Target, Exportin-T: MNAFVEDVLTRIQDLLELSPPENGFPVLLTSDDQLFMFEAAGVLIVHGESPVERKTAMMTSLLQPLMDAFNVLLNKLSLERDEEKQSAIGDCLSHAVGFASRTSKAFSNKQTVKLSGCSEVYRGCLQTFLPALSVPLQKGSLRSAVRSFLHRMIICMEEEVLPFIPSASQHMLKGCEARDLQEFIPLISQITAKFKIFRRP

Starting nanobody (each chain numbered sequentially): QVQLQESGGGLVQAGGSLRLSCAASGNINSRTILGWYRQAPGKEREFVAGILRDVTKYADSVKGRFTISRDNAKNTVYLQMNSLKPEDTAVYYCAARDKRSVEIYWGQGTQVTVSS

Here is the predicted structure of the unmutated complex.
């Protein structure tokens, strides 16, 4: 079964594609198909029989390209003045966050993340993605994708997410519209109640 | 990380043919998409053709007239352009991208001019 899992992972990795915002060589799979592929890869890594160091390496090989793409795209966005091109870059950013989120669907709690050796790479994703909460694109889909990723990390990394909450809050306050705040406040309230971080007045 | 050098551009009459070459060096592997884009004056850069291993793709405007091919031993990609039209006049850019990245590496460009 381990050789079968490794072969399936190799096939999935061969299918993984990212689309730049520029029109280019057409990808074979839709972004929805890619979401499934990232999720399947995550499940196979987490539940496979590989040693922890191998699982860490495989998850890093999935996530590092997403973080690298995110950083390139954020830089491109900062230089782009055309609103339609800004929107296209924002969509690519949102897809990268979504793909990273989907790799985590196999984890049920911080113990399963730690047993797979993946805590550090997901902390890297948080550091990479959270600044986009302040990006003032007309569509709120990027900010919403980043909030959803944060929520997913709270589920699977629990209190290990807490060091990131002050930074996330600062980015939200900097760039938020009222709707963003309406969605973020309940998330913070859930964290506060679950982990008893702040006193209520 | 990837260096691209185009050659083969020039002036040609409508209906003629031209063959562009692009020598690629650096980090080239089985995930590397090689291709051609073009930019006419006053227009945005547009996709022309791409190749990833055995898979080729073409913009609708060039299908049946242009053929992309690759020599893996030389890390060179070619664009055979037949039945050229004045509308094909543009600077042609070689491009490279790892399919798991969003970063595109560009060549310097080579001018193709199709006279009527």
């Amino acid at each position: 079964m381990n050789a079968f899992v490794e072969d399936v992972l190799t096939r999935i990795q061969d299918l993984l594609e990212l689309s730049p915002p520029e029109n280019g060589f057409p990808v074979l799979l839709t972004s929805d198909d890619q979401l499934f592929m990232f999720e399947a890869a995550g499940v196979l890594i987490v539940h496979g029989e590989s040693p922890v160091e191998r699982k860490t390496a495989m998850m890093t090989s999935l996530l590092q390209p997403l973080m690298d793409a995110f950083n390139v795209l954020l830089n491109k966005l900062s230089l782009e003045r055309d609103e339609e091109k800004q929107s296209a870059i924002g969509d690519c950013l949102s897809h990268a966050v979504g793909f990273a989120s989907r790799t985590s669907k196999a984890f049920s709690n911080k113990q399963t993340v730690k047993l797979s050796g993946c805590s550090e790479v997901y902390r890297g994703c948080l550091q990479t993605f959270l600044p986009a909460l302040s990006v003032p694109l007309q569509k709120g889909s990027l900010r919403s994708a980043v909030r959803s990723f944060l929520h997913r990390m709270i589920i699977c990394m629990e209190e290990e997410v807490l060091p990131f909450i002050p930074s996330a809050s600062q980015h939200m306050l900097k760039g938020c519209e009222a709707r963003d705040l309406q969605e973020f406040i309940p998330l913070i309230s859930q964290i506060t109640a679950k982990f008893k971080i702040f006193r209520r007045p | 990380q990837v260096q691209l050098q185009e050659s083969g551009g020039g002036l040609v009459q409508a209906g003629g043919s031209l063959r562009l070459s692009c020598a690629a060096s650096g980090n080239i592997n089985s995930r590397t998409i090689l291709g051609w884009y073009r930019q006419a004056p006053g227009k945005e850069r547009e996709f022309v053709a791409g190749i990833l291993r055995d898979v080729t793709k073409y913009a609708d405007s060039v299908k049946g007239r242009f053929t992309i091919s690759r020599d893996n031993a030389k890390n060179t990609v070619y664009l055979q352009m037949n039945s050229l039209k004045p509308e094909d006049t543009a600077v042609y850019y070689c491009a490279a991208r790892d399919k798991r990245s969003v970063e595109i590496y560009w060549g310097q460009g080579t001018q193709v001019t199709v006279s009527s």

All structures and binding effects here are computed, not measured.

## Mutant 1: I104V

I104V is classed as strongly affinity-reducing in the prediction. In the parent, the best design so far, I104 of CDR3 rests against target P20. Valine, one carbon shorter, makes no lasting contact, and framework Y37 also loses target G24. Reach probably matters here.

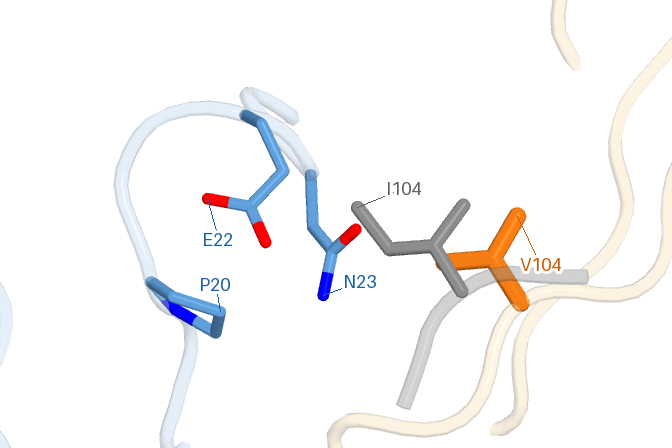
I104V beside target P20, E22 and N23, with the old side chain gray, the new one orange and target residues blue. Here and below, any dashes link polar atoms that lie close in one sampled model; the text counts only contacts that most of the models share.

## Mutant 2: R100K

With R100K, the binder's predicted hold on the target loosens sharply. The parent's R100, in CDR3, lies against target L16, but the lysine mutant has no reliable pose. Positive charge alone seems insufficient, so arginine's length or its flat, hydrogen-bonding tip may be needed.

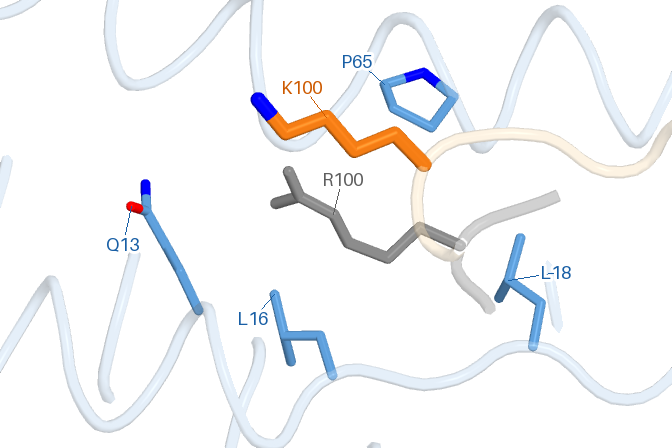
R100K laid onto the parent's pose, near target Q13, L16, L18 and P65.

## Mutant 3: R100F

The R100F variant is predicted to bind far worse. An aromatic ring might seem a good partner for target L16, yet no convincing complex emerges. Hydrophobic bulk apparently cannot stand in for a flexible, polar-tipped arginine.

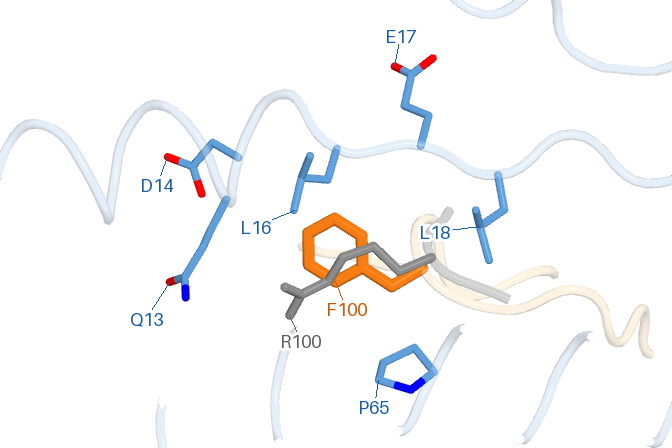
R100F laid onto the parent's pose, near target L16, E17, L18 and P65.

## Mutant 4: I33N/R100H/S101R

The computed effect of I33N/R100H/S101R on binding is negative. In CDR1, N33 keeps isoleucine's contact with target F25 and adds packing and a hydrogen bond to the backbone at P26. In CDR3, H100 leaves target L16 and only brushes P65, D68 and A69, while R101 gives up serine's faint touch on L18. The pose shifts, and framework F47 loses target F25 and P26. Removing R100 is a plausible cause, though it is not isolated here.

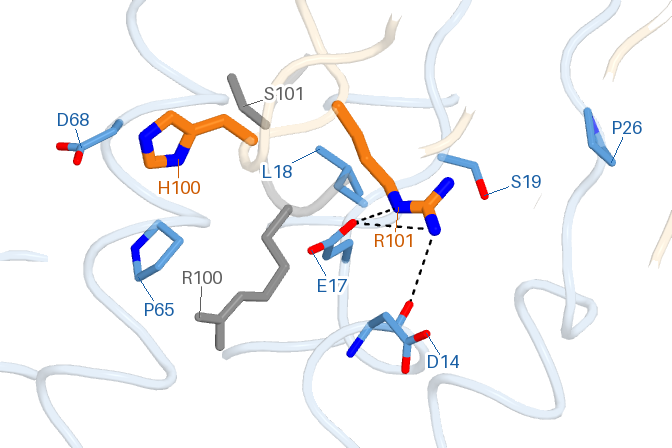
R100H and S101R, with target L18, S19, P65 and D68.

## Mutant 5: I51Y/K99W/I104M

I51Y/K99W/I104M is predicted to be a worse binder than the parent. In CDR3, W99 spreads over target Q13, D14, L16 and E17 and keeps the main-chain bond to L18, but loses lysine's hydrogen bond to the D14 backbone. M104 moves from target P20 to F25, and Y51 in CDR2 newly grazes P26. Binder R31 gains a salt bridge to target D14, while Y37 and F47 lose some packing. The added surface may not repay the loss of a positive charge beside acidic residues.

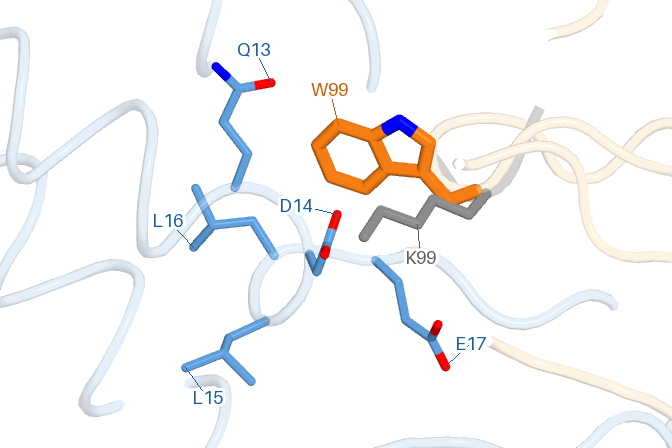
K99W among target Q13, D14, L16 and E17.

## Mutant 6: R97A/I104R

Edited by R97A/I104R, the binder is expected to bind much less strongly. Both CDR3 residues cover target P20 in the parent, and R97 also hydrogen-bonds to the L18 backbone. The mutant has no dependable pose. Alanine cannot span that distance, and arginine at 104 puts charge where a nonpolar contact was, so either could be responsible.

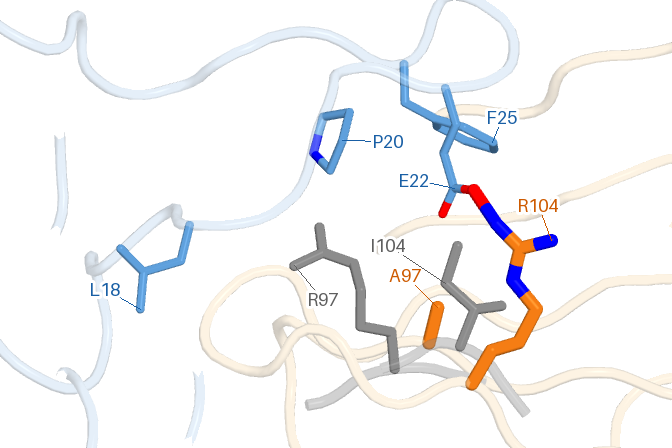
R97A and I104R, with target L18, P20, E22 and F25.

## Mutant 7: I33M/G50K

The prediction classes I33M/G50K as strongly affinity-reducing. The parent's I33 sits against target F25, which G50 in CDR2 just reaches. The mutant cannot be placed with confidence. A long, charged lysine may crowd the space beside that ring, although methionine could contribute too.

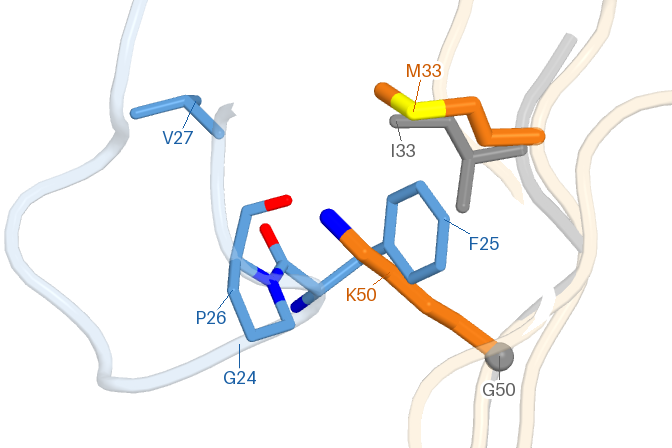
G50K and I33M laid onto the parent's pose, near target G24, F25, P26 and V27.

## Mutant 8: L52N/S101R

With L52N/S101R, the modelled hold on the target tightens. L52 in CDR2 had no stable partner, whereas N52 hydrogen-bonds to target E17 and the P26 backbone and lies against P26 and L28. R101 trades serine's light touch on target L18 for a salt bridge to D68. Binder V55 gains target L28 and K57 bonds to the G24 backbone, though Y37 and F47 lose some packing. Both replacements supply matching polar groups, and their shares cannot be separated. This mutant becomes the parent.

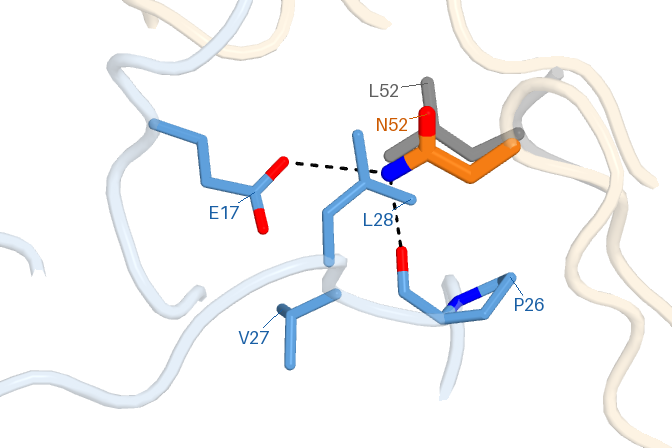
L52N with target E17, P26, V27 and L28, the old binder laid onto the new pose.

## Mutant 9: R53S/A95H/V102P

The R53S/A95H/V102P variant binds far worse in the prediction. In the parent, R53 of CDR2 meets target L28, while in CDR3, A95 skims F25 and V102 covers the helical A69, V72 and L73. No trustworthy pose remains. Proline could distort CDR3, histidine could crowd target F25, and serine may fall short of L28.

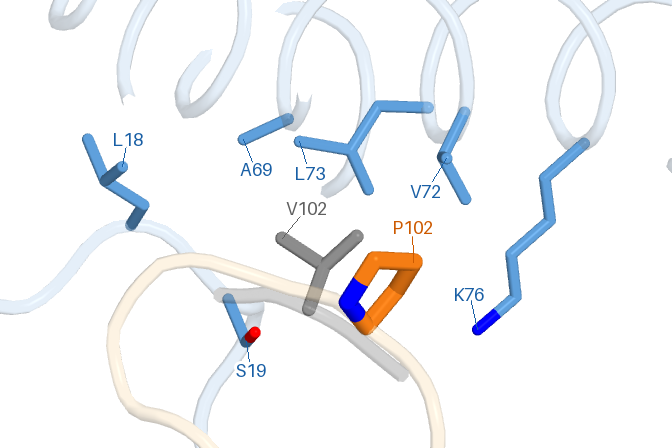
V102P near target A69, V72 and L73.

## Mutant 10: R31L/A95L/R97M

The predicted effect of R31L/A95L/R97M is strongly negative. R31 in CDR1 has no persistent contact in the parent, but A95 borders target F25 and R97 lies across P20 and F25. The mutant finds no credible binding position. Extra bulk at 95 or the missing charge at 97 are possible causes.

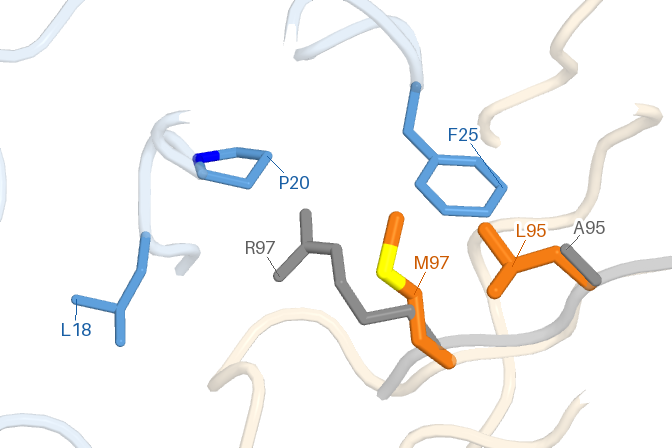
R97M and A95L laid onto the parent's pose, near target L18, P20 and F25.

## Mutant 11: R97K

R97K gives a better predicted binder than the parent. Lysine keeps the packing on target P20 and F25 and restores the hydrogen bond to the L18 backbone that arginine made in the starting design. Binder E103 also settles against target V72. The slimmer side chain may fit this site more easily while still delivering a hydrogen-bond donor. R97K is carried forward.

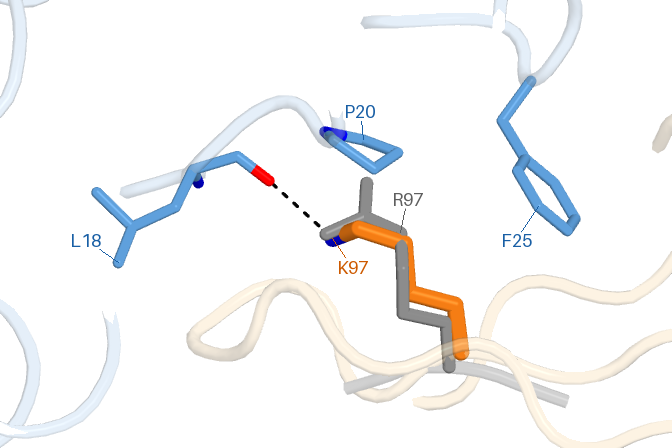
R97K with target L18, P20 and F25.

## Mutant 12: N52H/K99P

With N52H/K99P, the binder is expected to bind about as strongly. H52 exchanges asparagine's hydrogen bonds to target E17 and P26 for a bond to D14, and still touches L28. P99 loses target E17 and the bond to the D14 backbone, but packs against D14 and keeps the main-chain bond to L18. Binder R100 gains bonds to the target backbone at L16 and L62. Gains and losses may cancel, and the parent stays.

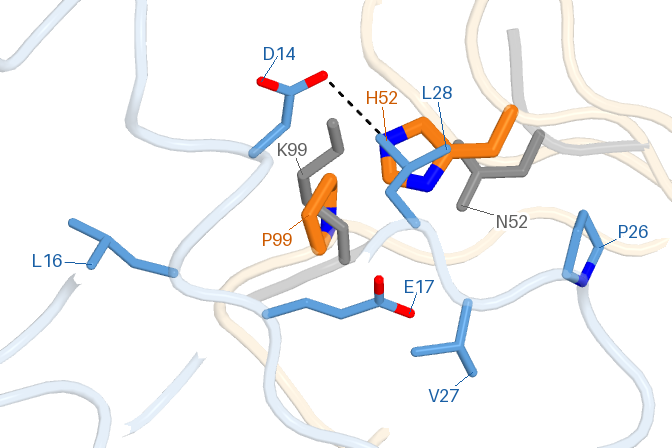
K99P and N52H, with target D14, E17, P26 and L28.

## Mutant 13: G35D/G50D/R100M

G35D/G50D/R100M is computed to be strongly affinity-reducing. In the parent, G35 of CDR1 has no regular contact, G50 grazes target P26, and R100 lightly touches Q13, L16, L18, S61 and P65. The mutant yields no reliable complex. Methionine lacks arginine's polar tip, and the aspartates may be costly to bury near a nonpolar loop.

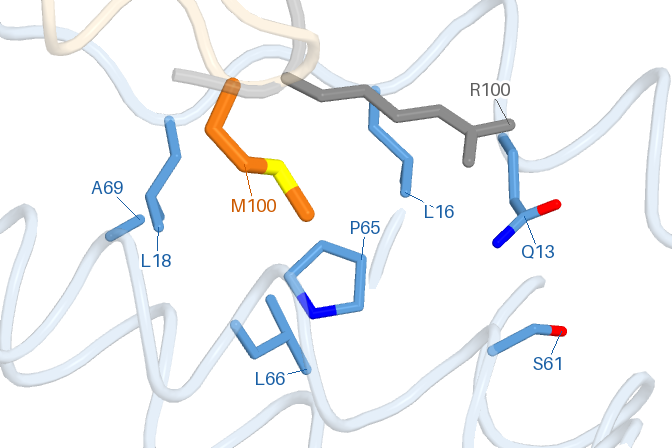
R100M near target Q13, L16, L18, S61 and P65.

## Mutant 14: K57R

With K57R, the predicted hold is essentially unchanged. At this CDR2 position, arginine repeats lysine's hydrogen bond to the target G24 backbone and its packing on G24 and P26, so either long, basic side chain seems to serve. Binder K97 loses its bond to target L18, and E103 leaves V72, which suggests those contacts do not fully explain the gain from R97K. The parent is retained.

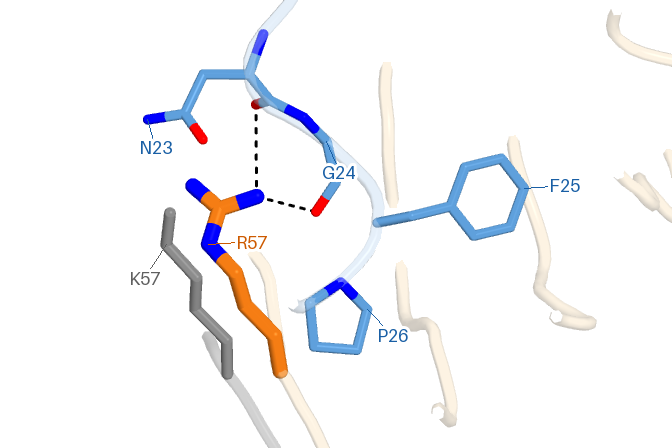
K57R beside target G24, F25 and P26.

## Mutant 15: R31K/R53L/K57R

The R31K/R53L/K57R variant is predicted to bind better. Where R31 had no steady partner, K31 lies against target D14 and forms a salt bridge with it. L53 touches target L28 more lightly than arginine did, and R57 preserves the G24 and P26 contacts. Since K57R alone is neutral, the new charge pair is the likeliest explanation, though no mutant isolates it. All three replacements enter the parent.

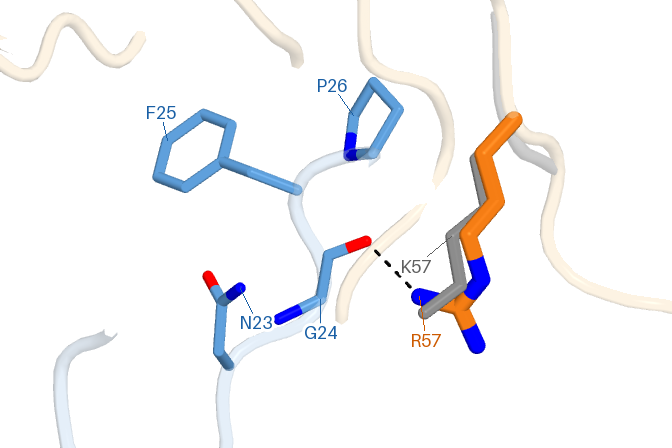
K57R with target N23, G24, F25 and P26.

## Mutant 16: V55S/A95G/K99F

The modelled effect of V55S/A95G/K99F is strongly negative. S55 in CDR2 retains only a trace of valine's contact with target L28, and G95 loses F25. F99, like tryptophan earlier, covers target Q13, D14, L16 and E17 but drops the hydrogen bond to the D14 backbone. Binder F47 also leaves target F25, and R57 switches its backbone bond from G24 to F25. Thinner nonpolar packing and the lost lysine may both contribute.

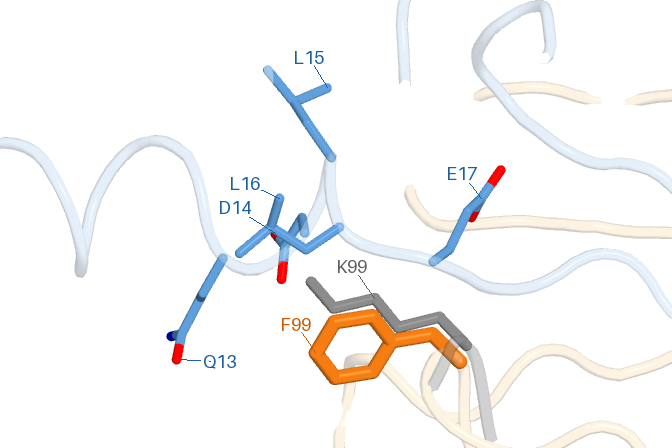
K99F among target Q13, D14, L16 and E17.

## Mutant 17: V55A/R100F/I104V

V55A/R100F/I104V is predicted to be a far worse binder than the parent. A55 and V104 keep their predecessors' contacts with target L28 and F25, respectively. In this parent, R100 packs against target L16 and P65 and hydrogen-bonds to the S61 and L62 backbone. F100 meets L16, L18 and A69 but cannot make those bonds. The pose moves, separating binder F47 from target F25, N52 from E17 and K97 from the L18 backbone. This agrees with the earlier predictions for R100F and I104V alone.

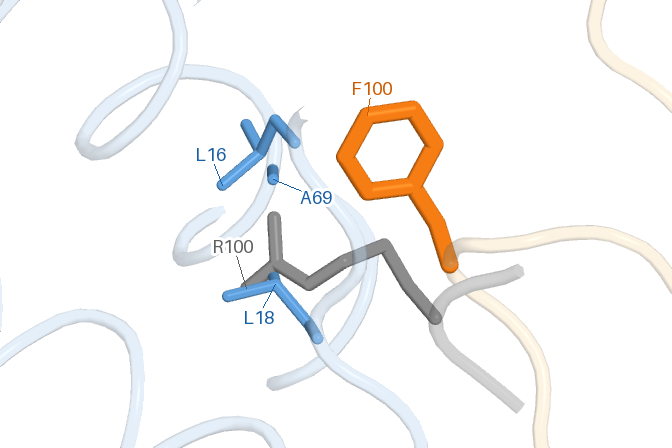
R100F with target L16, L18 and A69, the old binder laid onto the new pose.

## Overall best design

Mutant 15 is the best design, carrying R31K/L52N/R53L/K57R/R97K/S101R. Its interface is modelled with confidence, and it is predicted to bind far better than the starting nanobody.

Final sequence: QVQLQESGGGLVQAGGSLRLSCAASGNINSKTILGWYRQAPGKEREFVAGINLDVTRYADSVKGRFTISRDNAKNTVYLQMNSLKPEDTAVYYCAAKDKRRVEIYWGQGTQVTVSS

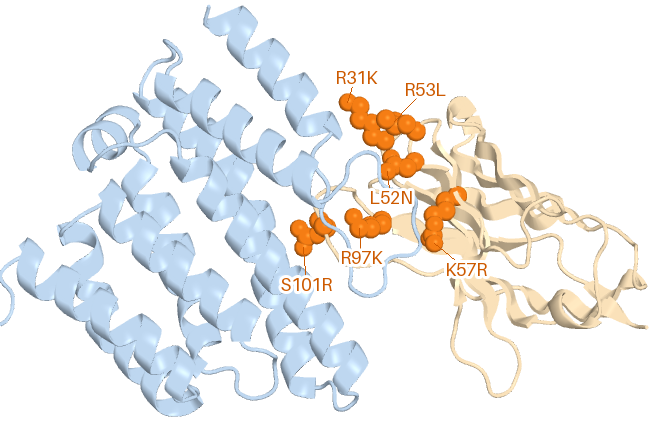
The whole final complex, with the target pale blue, the binder pale orange and side chains that differ from the start as orange spheres.

## What the target wants

The predictions favor nonpolar cover for the target loop from P20 to L28. Binder I33, Y37, F47, A95 and I104 surround target F25, and V55 meets L28. Binder V102 covers target P20 and the helical A69, V72 and L73.

Around this core, they favor polar side chains matched to acidic groups and exposed backbone: lysine at binder 31 and 99 for target D14, asparagine at 52 for E17 and P26, lysine at 97 for L18, and lysine or arginine at 57 for G24. Arginine at binder 100 reaches the target S61 and L62 backbone, and framework E44 pairs with target K85. The salt bridge from binder R101 is not evident in the final model.

The clearest changes to avoid are replacing binder R100, even with lysine, and shortening I104 to valine. Aromatics at 99, charges at 50, anything but alanine at 95 and uncharged residues at 97 also accompany weaker predicted binding, but only in combined mutants, so those warnings are less certain.